User: The site on this Drosophila acylphosphatase is largely helical, with greasy side chains lying among charged and polar ones. How can an antibody Fv cover the first kind without stranding the second?

Target: MSEAKAEAKAETKGMVMMSCDFQIKGQIPKEAFELFAAAQAQILGLRGYIMQVSENCFQGQLQGPQLVIETFKQVILSVAEYVAAVKEFVITNLTAIQECSYKTFEVKSTDDCDPQCATTAEPKAQDEPH

Starting Fv: VH: EVKLEESGGGLVQPGGSMKLSCVASGFKFELHKKNWVRQSPEKGLEWVAEIEYDGGKYVTYYAESVKGRFTISSDKSKRSVYLQMNNLRAEDTGIYFCSLLNVVLNYWGQGTLVTVSS VL: QAVVTQESALTTSPGETVTLTCRSSTGAITRNHAVNWVQEKPDHLFTGLIGGTTIRMPGVPARFSGSLIGDKAALTITGAQTDDEAIYFCALIYLDYKVFGGGTKLTVL

Modelled complex:
């Protein structure tokens, strides 16, 4: 009884549509890593984006079944075994969703960044009640 | 090249204990999930345990048949994965394989034989 | 726990194409699943062939391919060779457990 319940629950969990943020760190020597990553995500049917945010860091969002998100992570980590460049793949804010907000998986550049994203970090004027 | 070499198998009496070891090379040790899988004539292939390093800590999973008796662990400095087996039973008899087995990877060692018999 | 079912035995000839299948008791195997294929030769020599349903492991000959066919996962050997005679297992890989099939004994005559 409990074994059957646990099995069914685990299978259902892996199929739940999820949204998450991700970050990949490492010294990846080839330009176009983000094109490779996007191709892998598209083959897997994942939606979201990837963007290089610094020389050693990529960030983005993944949307799809949780098992498939894990598959993407393992594919990227397997490339690390070839080039020894990826040091870290971190997933945060893993949240169940009803529908994907992205229609595909895209590569974004800093030029694609929403200007408000770049300017939303206003210096906080210290409003002290005195 | 991924290489996995198991050791520590042998003959043990029911109720006894045994520790298996697996020395691993050819991959970044902390990045990949490590597994023990066993094979017996009666049950075929059966996954036993998994360890991964996730979010700064080790996470472990066990097959129901071994929970409370077996403990998987690893040591990055020795590039080794261990399986501590306690309170062994005849049905634990089999060939135990160290494996990188996840949603993508599929690598196997040569196996080490464990015989639980009086 | 899911029961994974494979053909118990198949026979083929050198040069022929043969397809082994893997079925889950819990429903169709889809692109949202992960199926691994492993070859066993004497004496208990295991070689991982396919991971993630379709990804060939490094060094595995191109004649081995993984796919989905209908509701099943499949391992296809295109141009079978006599040394492909072996037992082939599939495994359904979940986030926190794995389930193996009973294996298919492939005979190449």
């Amino acid at each position: 009884m409990s074994e059957a319940k646990a099995e069914a629950k685990a299978e259902t969990k892996g199929m739940v549509m999820m949204s998450c943020d991700f970050q990949i760190k490492g010294q990846i020597p080839k330009e176009a890593f983000e094109l490779f990553a996007a191709a892998q995500a598209q083959i897997l049917g994942l939606r979201g984006y990837i963007m290089q945010v610094s020389e050693n860091c990529f960030q983005g969002q993944l949307q799809g079944p949780q098992l498939v998100i894990e598959t993407f992570k393992q594919v990227i980590l397997s490339v690390a075994e070839y080039v020894a460049a990826v040091k870290e793949f971190v997933i945060t804010n893993l949240t169940a969703i009803q529908e994907c907000s992205y229609k595909t998986f895209e590569v974004k550049s800093t030029d694609d960044c929403d200007p408000q994203c770049a300017t939303t970090a206003e210096p906080k004027a210290q409003d002290e009640p005195h | 090249e991924v290489k996995l070499e198991e050791s520590g198998g042998g003959l043990v009496q029911p109720g006894g204990s045994m520790k298996l070891s697996c020395v691993a090379s050819g991959f970044k040790f902390e990045l990949h999930k490590k597994n023990w899988v066993r094979q017996s004539p009666e049950k075929g292939l059966e996954w036993v345990a998994e360890i991964e390093y996730d979010g700064g800590k080790y996470v472990t999973y066990y097959a129901e048949s071994v929970k409370g008796r077996f403990t998987i662990s690893s040591d990055k400095s020795k590039r080794s994965v261990y399986l501590q087996m306690n309170n062994l039973r005849a049905e634990d008899t089999g060939i135990y394989f160290c494996s990188l087995l996840n949603v993508v990877l599929n690598y196997w060692g040569q196996g080490t034989l464990v015989t639980v018999s009086s | 726990q899911a029961v994974v079912t494979q053909e118990s035995a198949l026979t083929t000839s050198p040069g022929e194409t043969v397809t082994l299948t893997c079925r889950s008791s819990t429903g169709a195997i889809t692109r949202n699943h992960a199926v691994n294929w492993v070859q066993e030769k004497p004496d208990h020599l295991f070689t991982g062939l396919i991971g993630g349903t379709t990804i060939r492991m490094p060094g595995v000959p191109a004649r081995f391919s993984g796919s989905l066919i209908g509701d099943k996962a499949a391992l296809t050997i295109t141009g079978a060779q006599t040394d492909d005679e072996a037992i082939y297992f599939c495994a359904l890989i979940y986030l926190d457990y794995k389930v193996f099939g009973g294996g298919t004994k492939l005979t190449v005559l």

Reply: It needs nonpolar groups that fit and polar groups that find partners. Every structure here, and every verdict on binding, comes from computation rather than experiment. Numbering runs sequentially along each chain, and each step is compared with the template, the best design so far.

User: Can a variant with heavy H32Y and light T26S, R31L and N32D out-bind the starting template?

Reply: No, it is predicted to fall far short, with no reliable placement. In the template, heavy His32 hydrogen-bonds to target Glu81, and light Asn32 rests against target Met15, Pro65 and Val68. Those nonpolar neighbours may disfavor aspartate, though any of the changes could contribute.

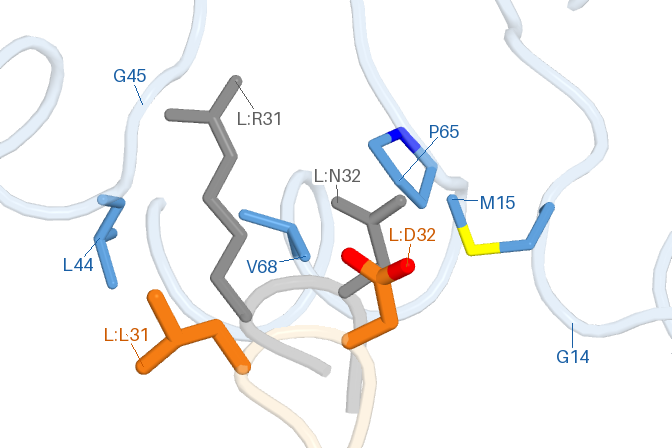
Light N32D and R31L near target Met15, Leu44, Pro65 and Val68, with old side chains gray, new ones orange and target residues blue. These views use one predicted model apiece and draw its polar contacts as dashes; the discussion ignores those that don't recur across predictions.

User: Do heavy V104K and light I55P, L95R and Y97D weaken or strengthen binding?

Reply: They greatly weaken predicted binding, leaving the docking uncertain. Heavy Val104 normally meets target Gln74 and Val75, while light Leu95 meets target Gln66, Leu67 and Glu70. Long, charged replacements may be hard to bury there.

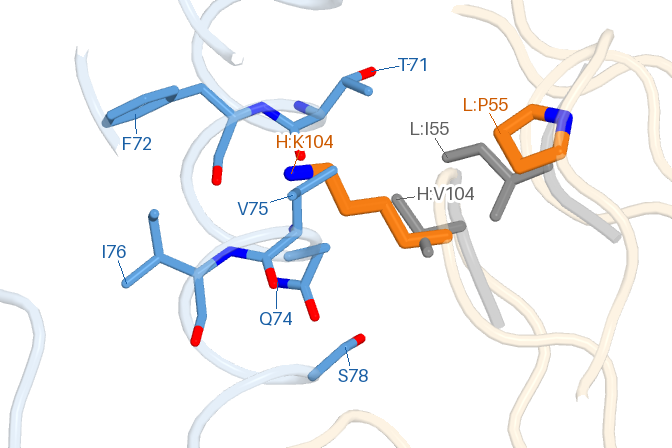
Heavy V104K and light I55P, laid onto the template's pose, near target Gln74 and Val75.

User: Is binding better after heavy G26D and light T26S, N32F and Y97M?

Reply: No, it is computed to be much worse, with no dependable pose. Phenylalanine may crowd the space light Asn32 occupies. But this step, like the first, also alters light Thr26, which hydrogen-bonds to target Glu11, so the cause stays open.

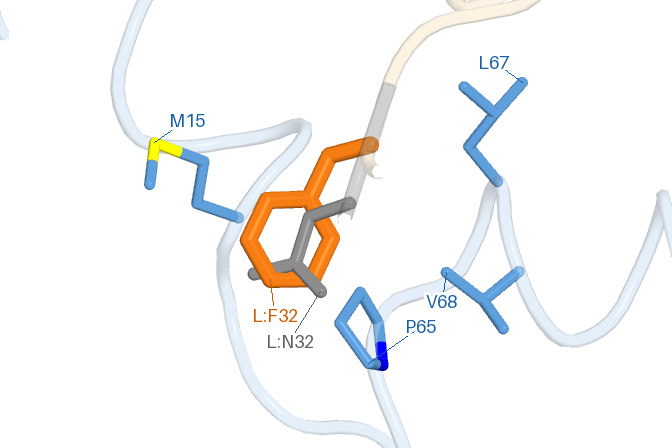
Light N32F beside target Met15, Pro65 and Val68.

User: Do heavy V103W and light H33Y make the binder less effective?

Reply: Yes, far less in the prediction, which finds no convincing arrangement. Heavy Val103 nestles among target Leu67, Glu70, Thr71 and Gln74, and light His33 lies against target Met15. The larger rings may not fit.

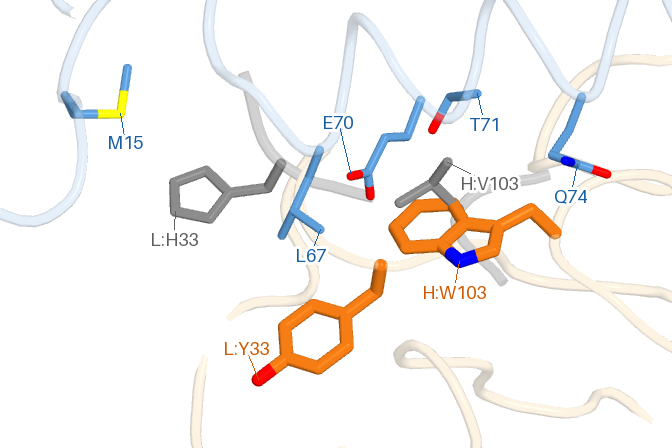
Heavy V103W and light H33Y with target Met15, Leu67, Thr71 and Gln74.

User: With heavy L105T and light A34M, does the binder hold on any differently?

Reply: Yes, it is predicted to hold on better, and this becomes the template. Light Ala34 only grazes target Leu67, whereas methionine reaches Leu67, Val68 and Thr71, plausibly filling a gap. Heavy 105 skims target Ser78 either way, and heavy Asn102 loses its bond to target Gln74.

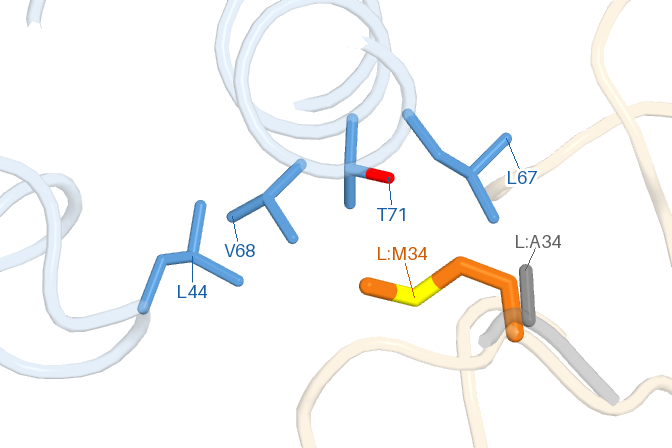
Light A34M beside target Leu67, Val68 and Thr71.

User: After light I93Y and D96W, how well does it bind?

Reply: Probably less well, by the model. Light Asp96 gives up a salt bridge with target Lys13 for tryptophan's contact with Ala10, likely a poor trade. Light 93 stays marginal, while heavy Glu46 comes close to the like-charged target Glu3.

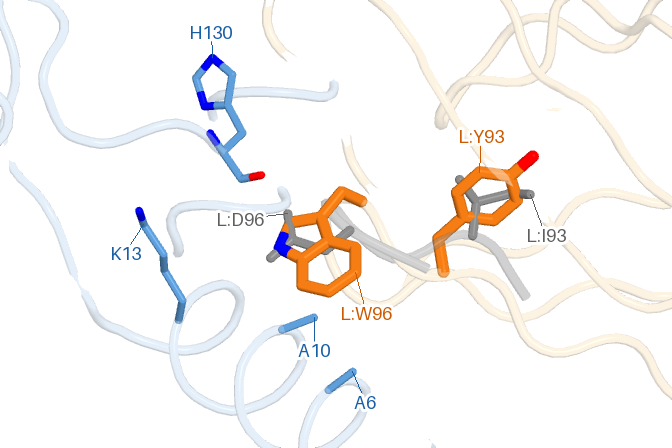
Light D96W and I93Y near target Ala10 and Lys13.

User: Can heavy K28L with light R31K beat the template?

Reply: No, its predicted binding falls short. Heavy Lys28 hydrogen-bonds to the target backbone at Val83, Ala84 and Val86, which leucine's side chain cannot do. Light Lys31 also drops arginine's bond to the backbone of target Ile43.

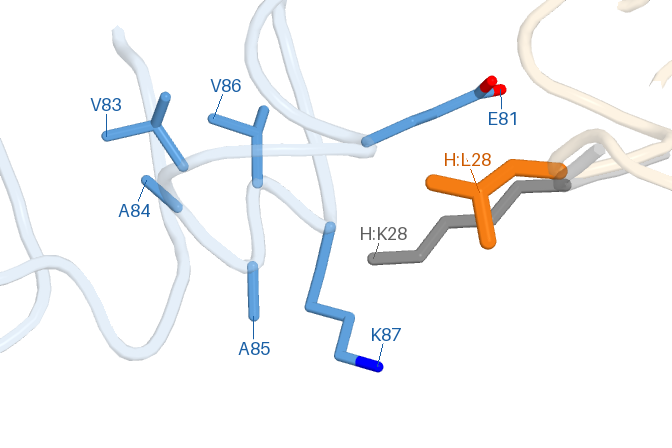
Heavy K28L near target Val83, Ala84 and Val86.

User: Do heavy K28F and T105S weaken or strengthen binding?

Reply: They weaken it in the model. Phenylalanine forfeits the same backbone bonds and merely brushes target Lys87, while serine remains peripheral. Both nonpolar replacements of heavy Lys28 accompany a decline, suggesting its amine matters.

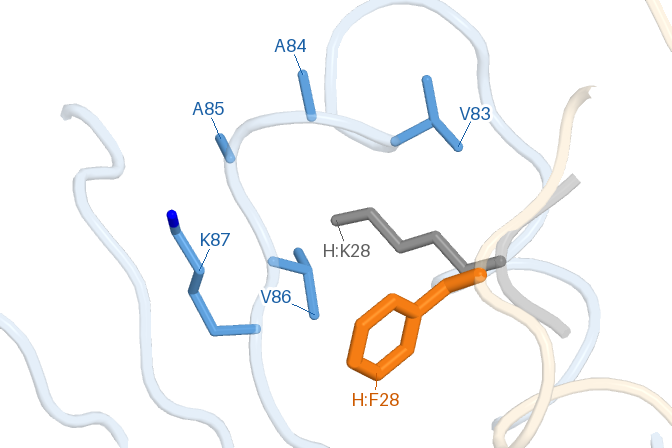
Heavy K28F near target Ala84, Val86 and Lys87.

User: Is binding better after light T26R and Y94E?

Reply: Better, yes, as predicted, so both enter the template. The old residues lean on target Glu11; the new ones lean on Thr12, and the pose moves. That repositioning may help, but neither change is isolated.

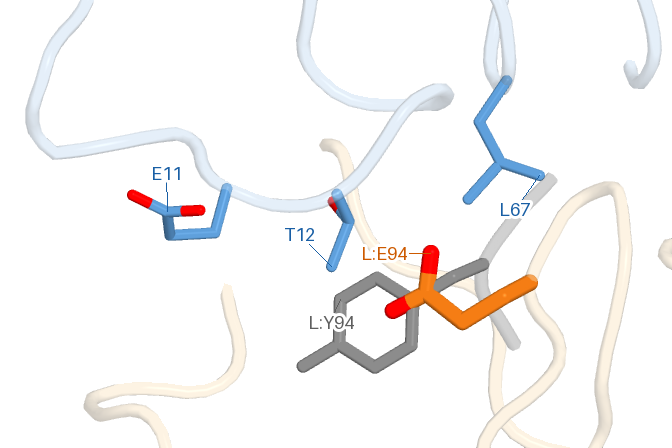
Light Y94E near target Glu11 and Thr12.

User: Do heavy D54S and light I93L make it less effective?

Reply: Yes, the predicted loss is large. Neither position has much direct contact before or after, yet heavy Val103 loses target Leu67 and Glu70, and light Asn32 loses Pro65. The effect may be indirect, through loop shape.

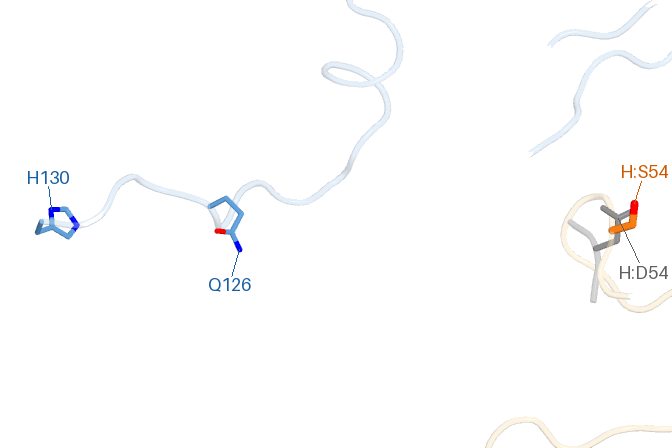
Heavy D54S with target Gln126 and His130.

User: With heavy E30D and N102S, is the hold any different?

Reply: Not really; it is modelled as about the same, so the template stays. Heavy 30 has no lasting contact with either acid. Serine settles against target Gln74, which asparagine only grazes, without evident benefit.

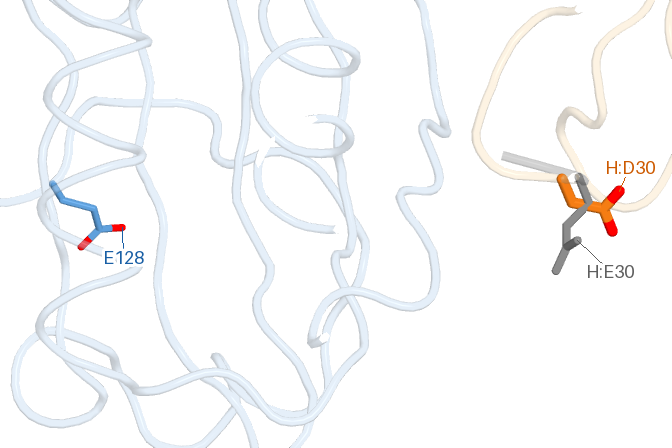
Heavy E30D with target Glu128.

User: After light R31H and Y97W, how well does it bind?

Reply: Probably about as well, by prediction, and neither is kept. Histidine loses the bond to target Ile43, and light 97 still just skims target Thr12. The lost bond may be dispensable, or offset by a new one from light Glu94 to the backbone of target Gly14.

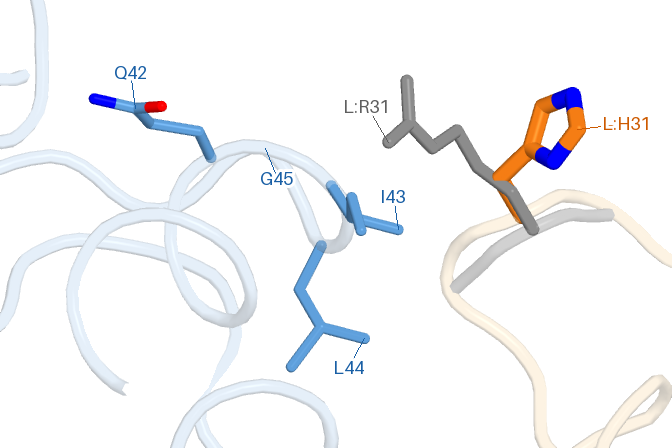
Light R31H near target Ile43 and Leu44.

User: Can heavy V104L with light R31Y out-bind the template?

Reply: No, the prediction falls far short and gives no trustworthy pose. Heavy Val104 sits against target Gln74, where leucine may be too long. Tyrosine could equally be awkward where light Arg31 reaches target Ile43.

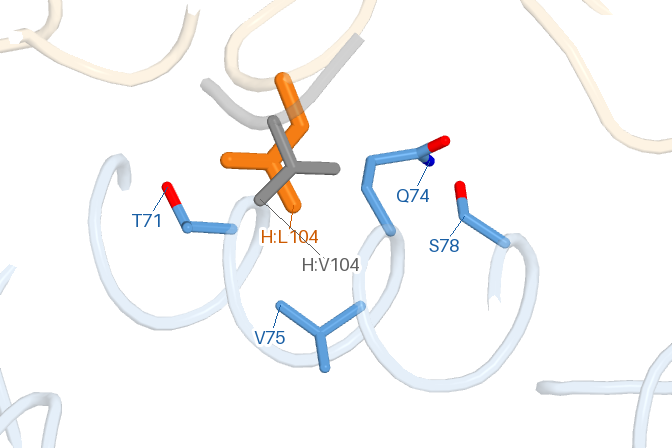
Heavy V104L near target Gln74 and Val75.

User: Do heavy N102E and light L95I weaken or strengthen binding?

Reply: They weaken computed binding. Glutamate gains a hydrogen bond to target Gln74, but isoleucine loses light Leu95's contacts with target Gly14 and Glu70. Branching nearer the backbone may spoil that fit.

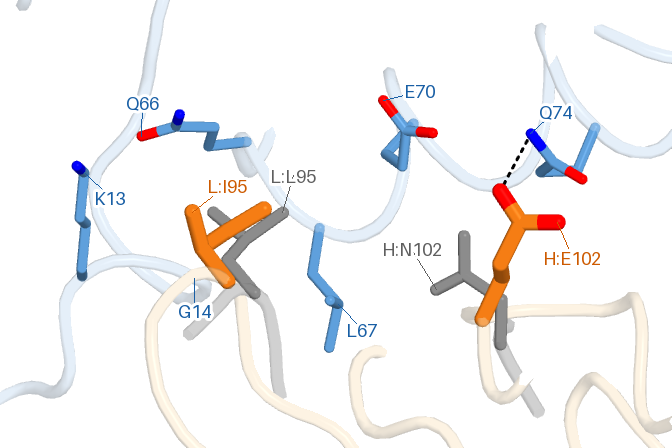
Light L95I and heavy N102E with target Gly14, Leu67, Glu70 and Gln74.

User: Is binding better after light R31H and E94K?

Reply: No, it is predicted to be much worse. Light 94 leaves target Thr12 and the pose shifts, costing light Asn32, His33 and Leu95 their respective contacts with target Pro65, Met15 and Lys13. Since R31H is tolerated alongside Y97W, the charge reversal is the likelier cause.

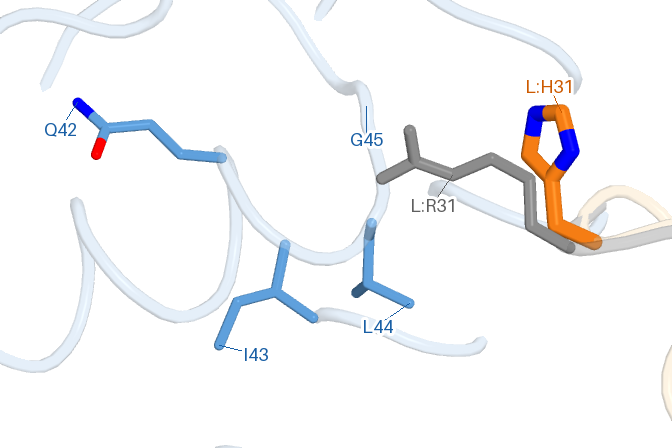
Light R31H near target Gln42 and Ile43.

User: Do heavy L31F and Y53F with light L95V and D96Q make it less effective?

Reply: Yes, less effective in the model. Heavy Phe31 makes fuller contact than leucine with target Leu77, Val86 and Lys87, and heavy 53 stays uninvolved. But the pose moves, light Val95 loses target Lys13, Gly14 and Glu70, and light Gln96 has no steady partner. Those losses may outweigh the gain.

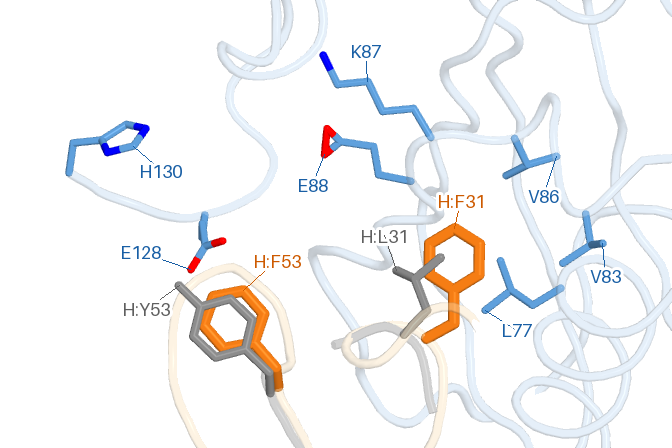
Heavy L31F and Y53F with target Leu77, Val83, Val86 and Lys87.

User: With heavy E30L, N102S and V103T plus light I93V, does it hold on differently?

Reply: Yes, it is predicted to hold on better, and all are kept. Heavy Thr103, similar in shape to valine, retains target Leu67 and Thr71 and adds a hydrogen bond to Thr71. Heavy Ser102 bonds to target Gln74, while heavy 30 and light 93 remain peripheral. The paired hydroxyls plausibly help, though N102S brings no gain alongside E30D.

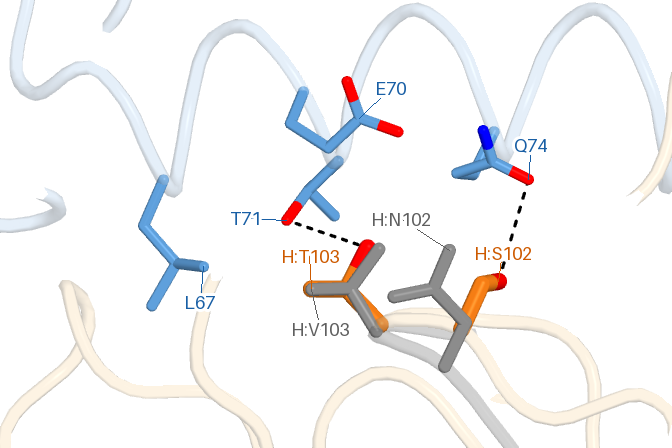
Heavy V103T and N102S against target Leu67, Thr71 and Gln74.

User: Which design comes out best?

Reply: This last one, whose predicted binding is far better than the start's, with a confidently modelled interface. It carries heavy E30L, N102S, V103T and L105T, and light T26R, A34M, I93V and Y94E.

Final Fv: VH: EVKLEESGGGLVQPGGSMKLSCVASGFKFLLHKKNWVRQSPEKGLEWVAEIEYDGGKYVTYYAESVKGRFTISSDKSKRSVYLQMNNLRAEDTGIYFCSLLSTVTNYWGQGTLVTVSS VL: QAVVTQESALTTSPGETVTLTCRSSRGAITRNHMVNWVQEKPDHLFTGLIGGTTIRMPGVPARFSGSLIGDKAALTITGAQTDDEAIYFCALVELDYKVFGGGTKLTVL

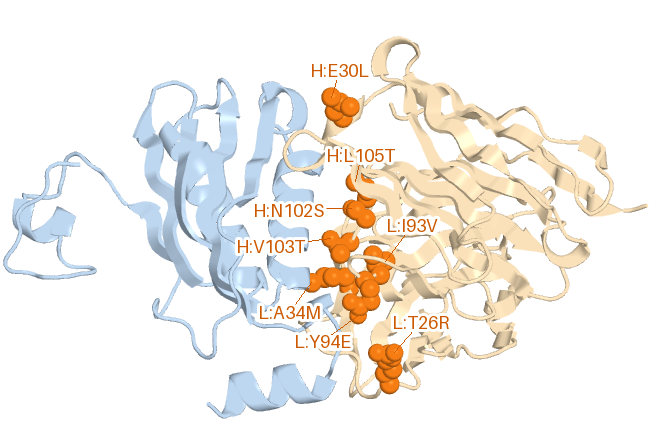
The final complex, with the target pale blue, the binder pale orange and side chains that differ from the start as orange spheres.

User: What does this target want from a binder?

Reply: The predictions favor a close fit along the target helix from Gln66 to Leu77. Light Met34 and Leu95 supply nonpolar cover around target Leu67. Small hydroxyl residues at heavy 102 and 103 bond to target Gln74 and Thr71, with compact heavy Val104 alongside. Light Asn32 and His33 cover target Met15, and heavy Leu31 and His32 cover Leu77.

Around these, the predictions favor heavy Lys28 for the target backbone at Ala84, heavy Lys33 and Asp54 for salt bridges to target Glu70 and Lys73, and glutamate at light 94. They lean against more bulk at heavy 103 and 104, replacing light Asn32 or Leu95, nonpolar residues at heavy 28, and lysine at light 94, though each warning rests on changes made in combination.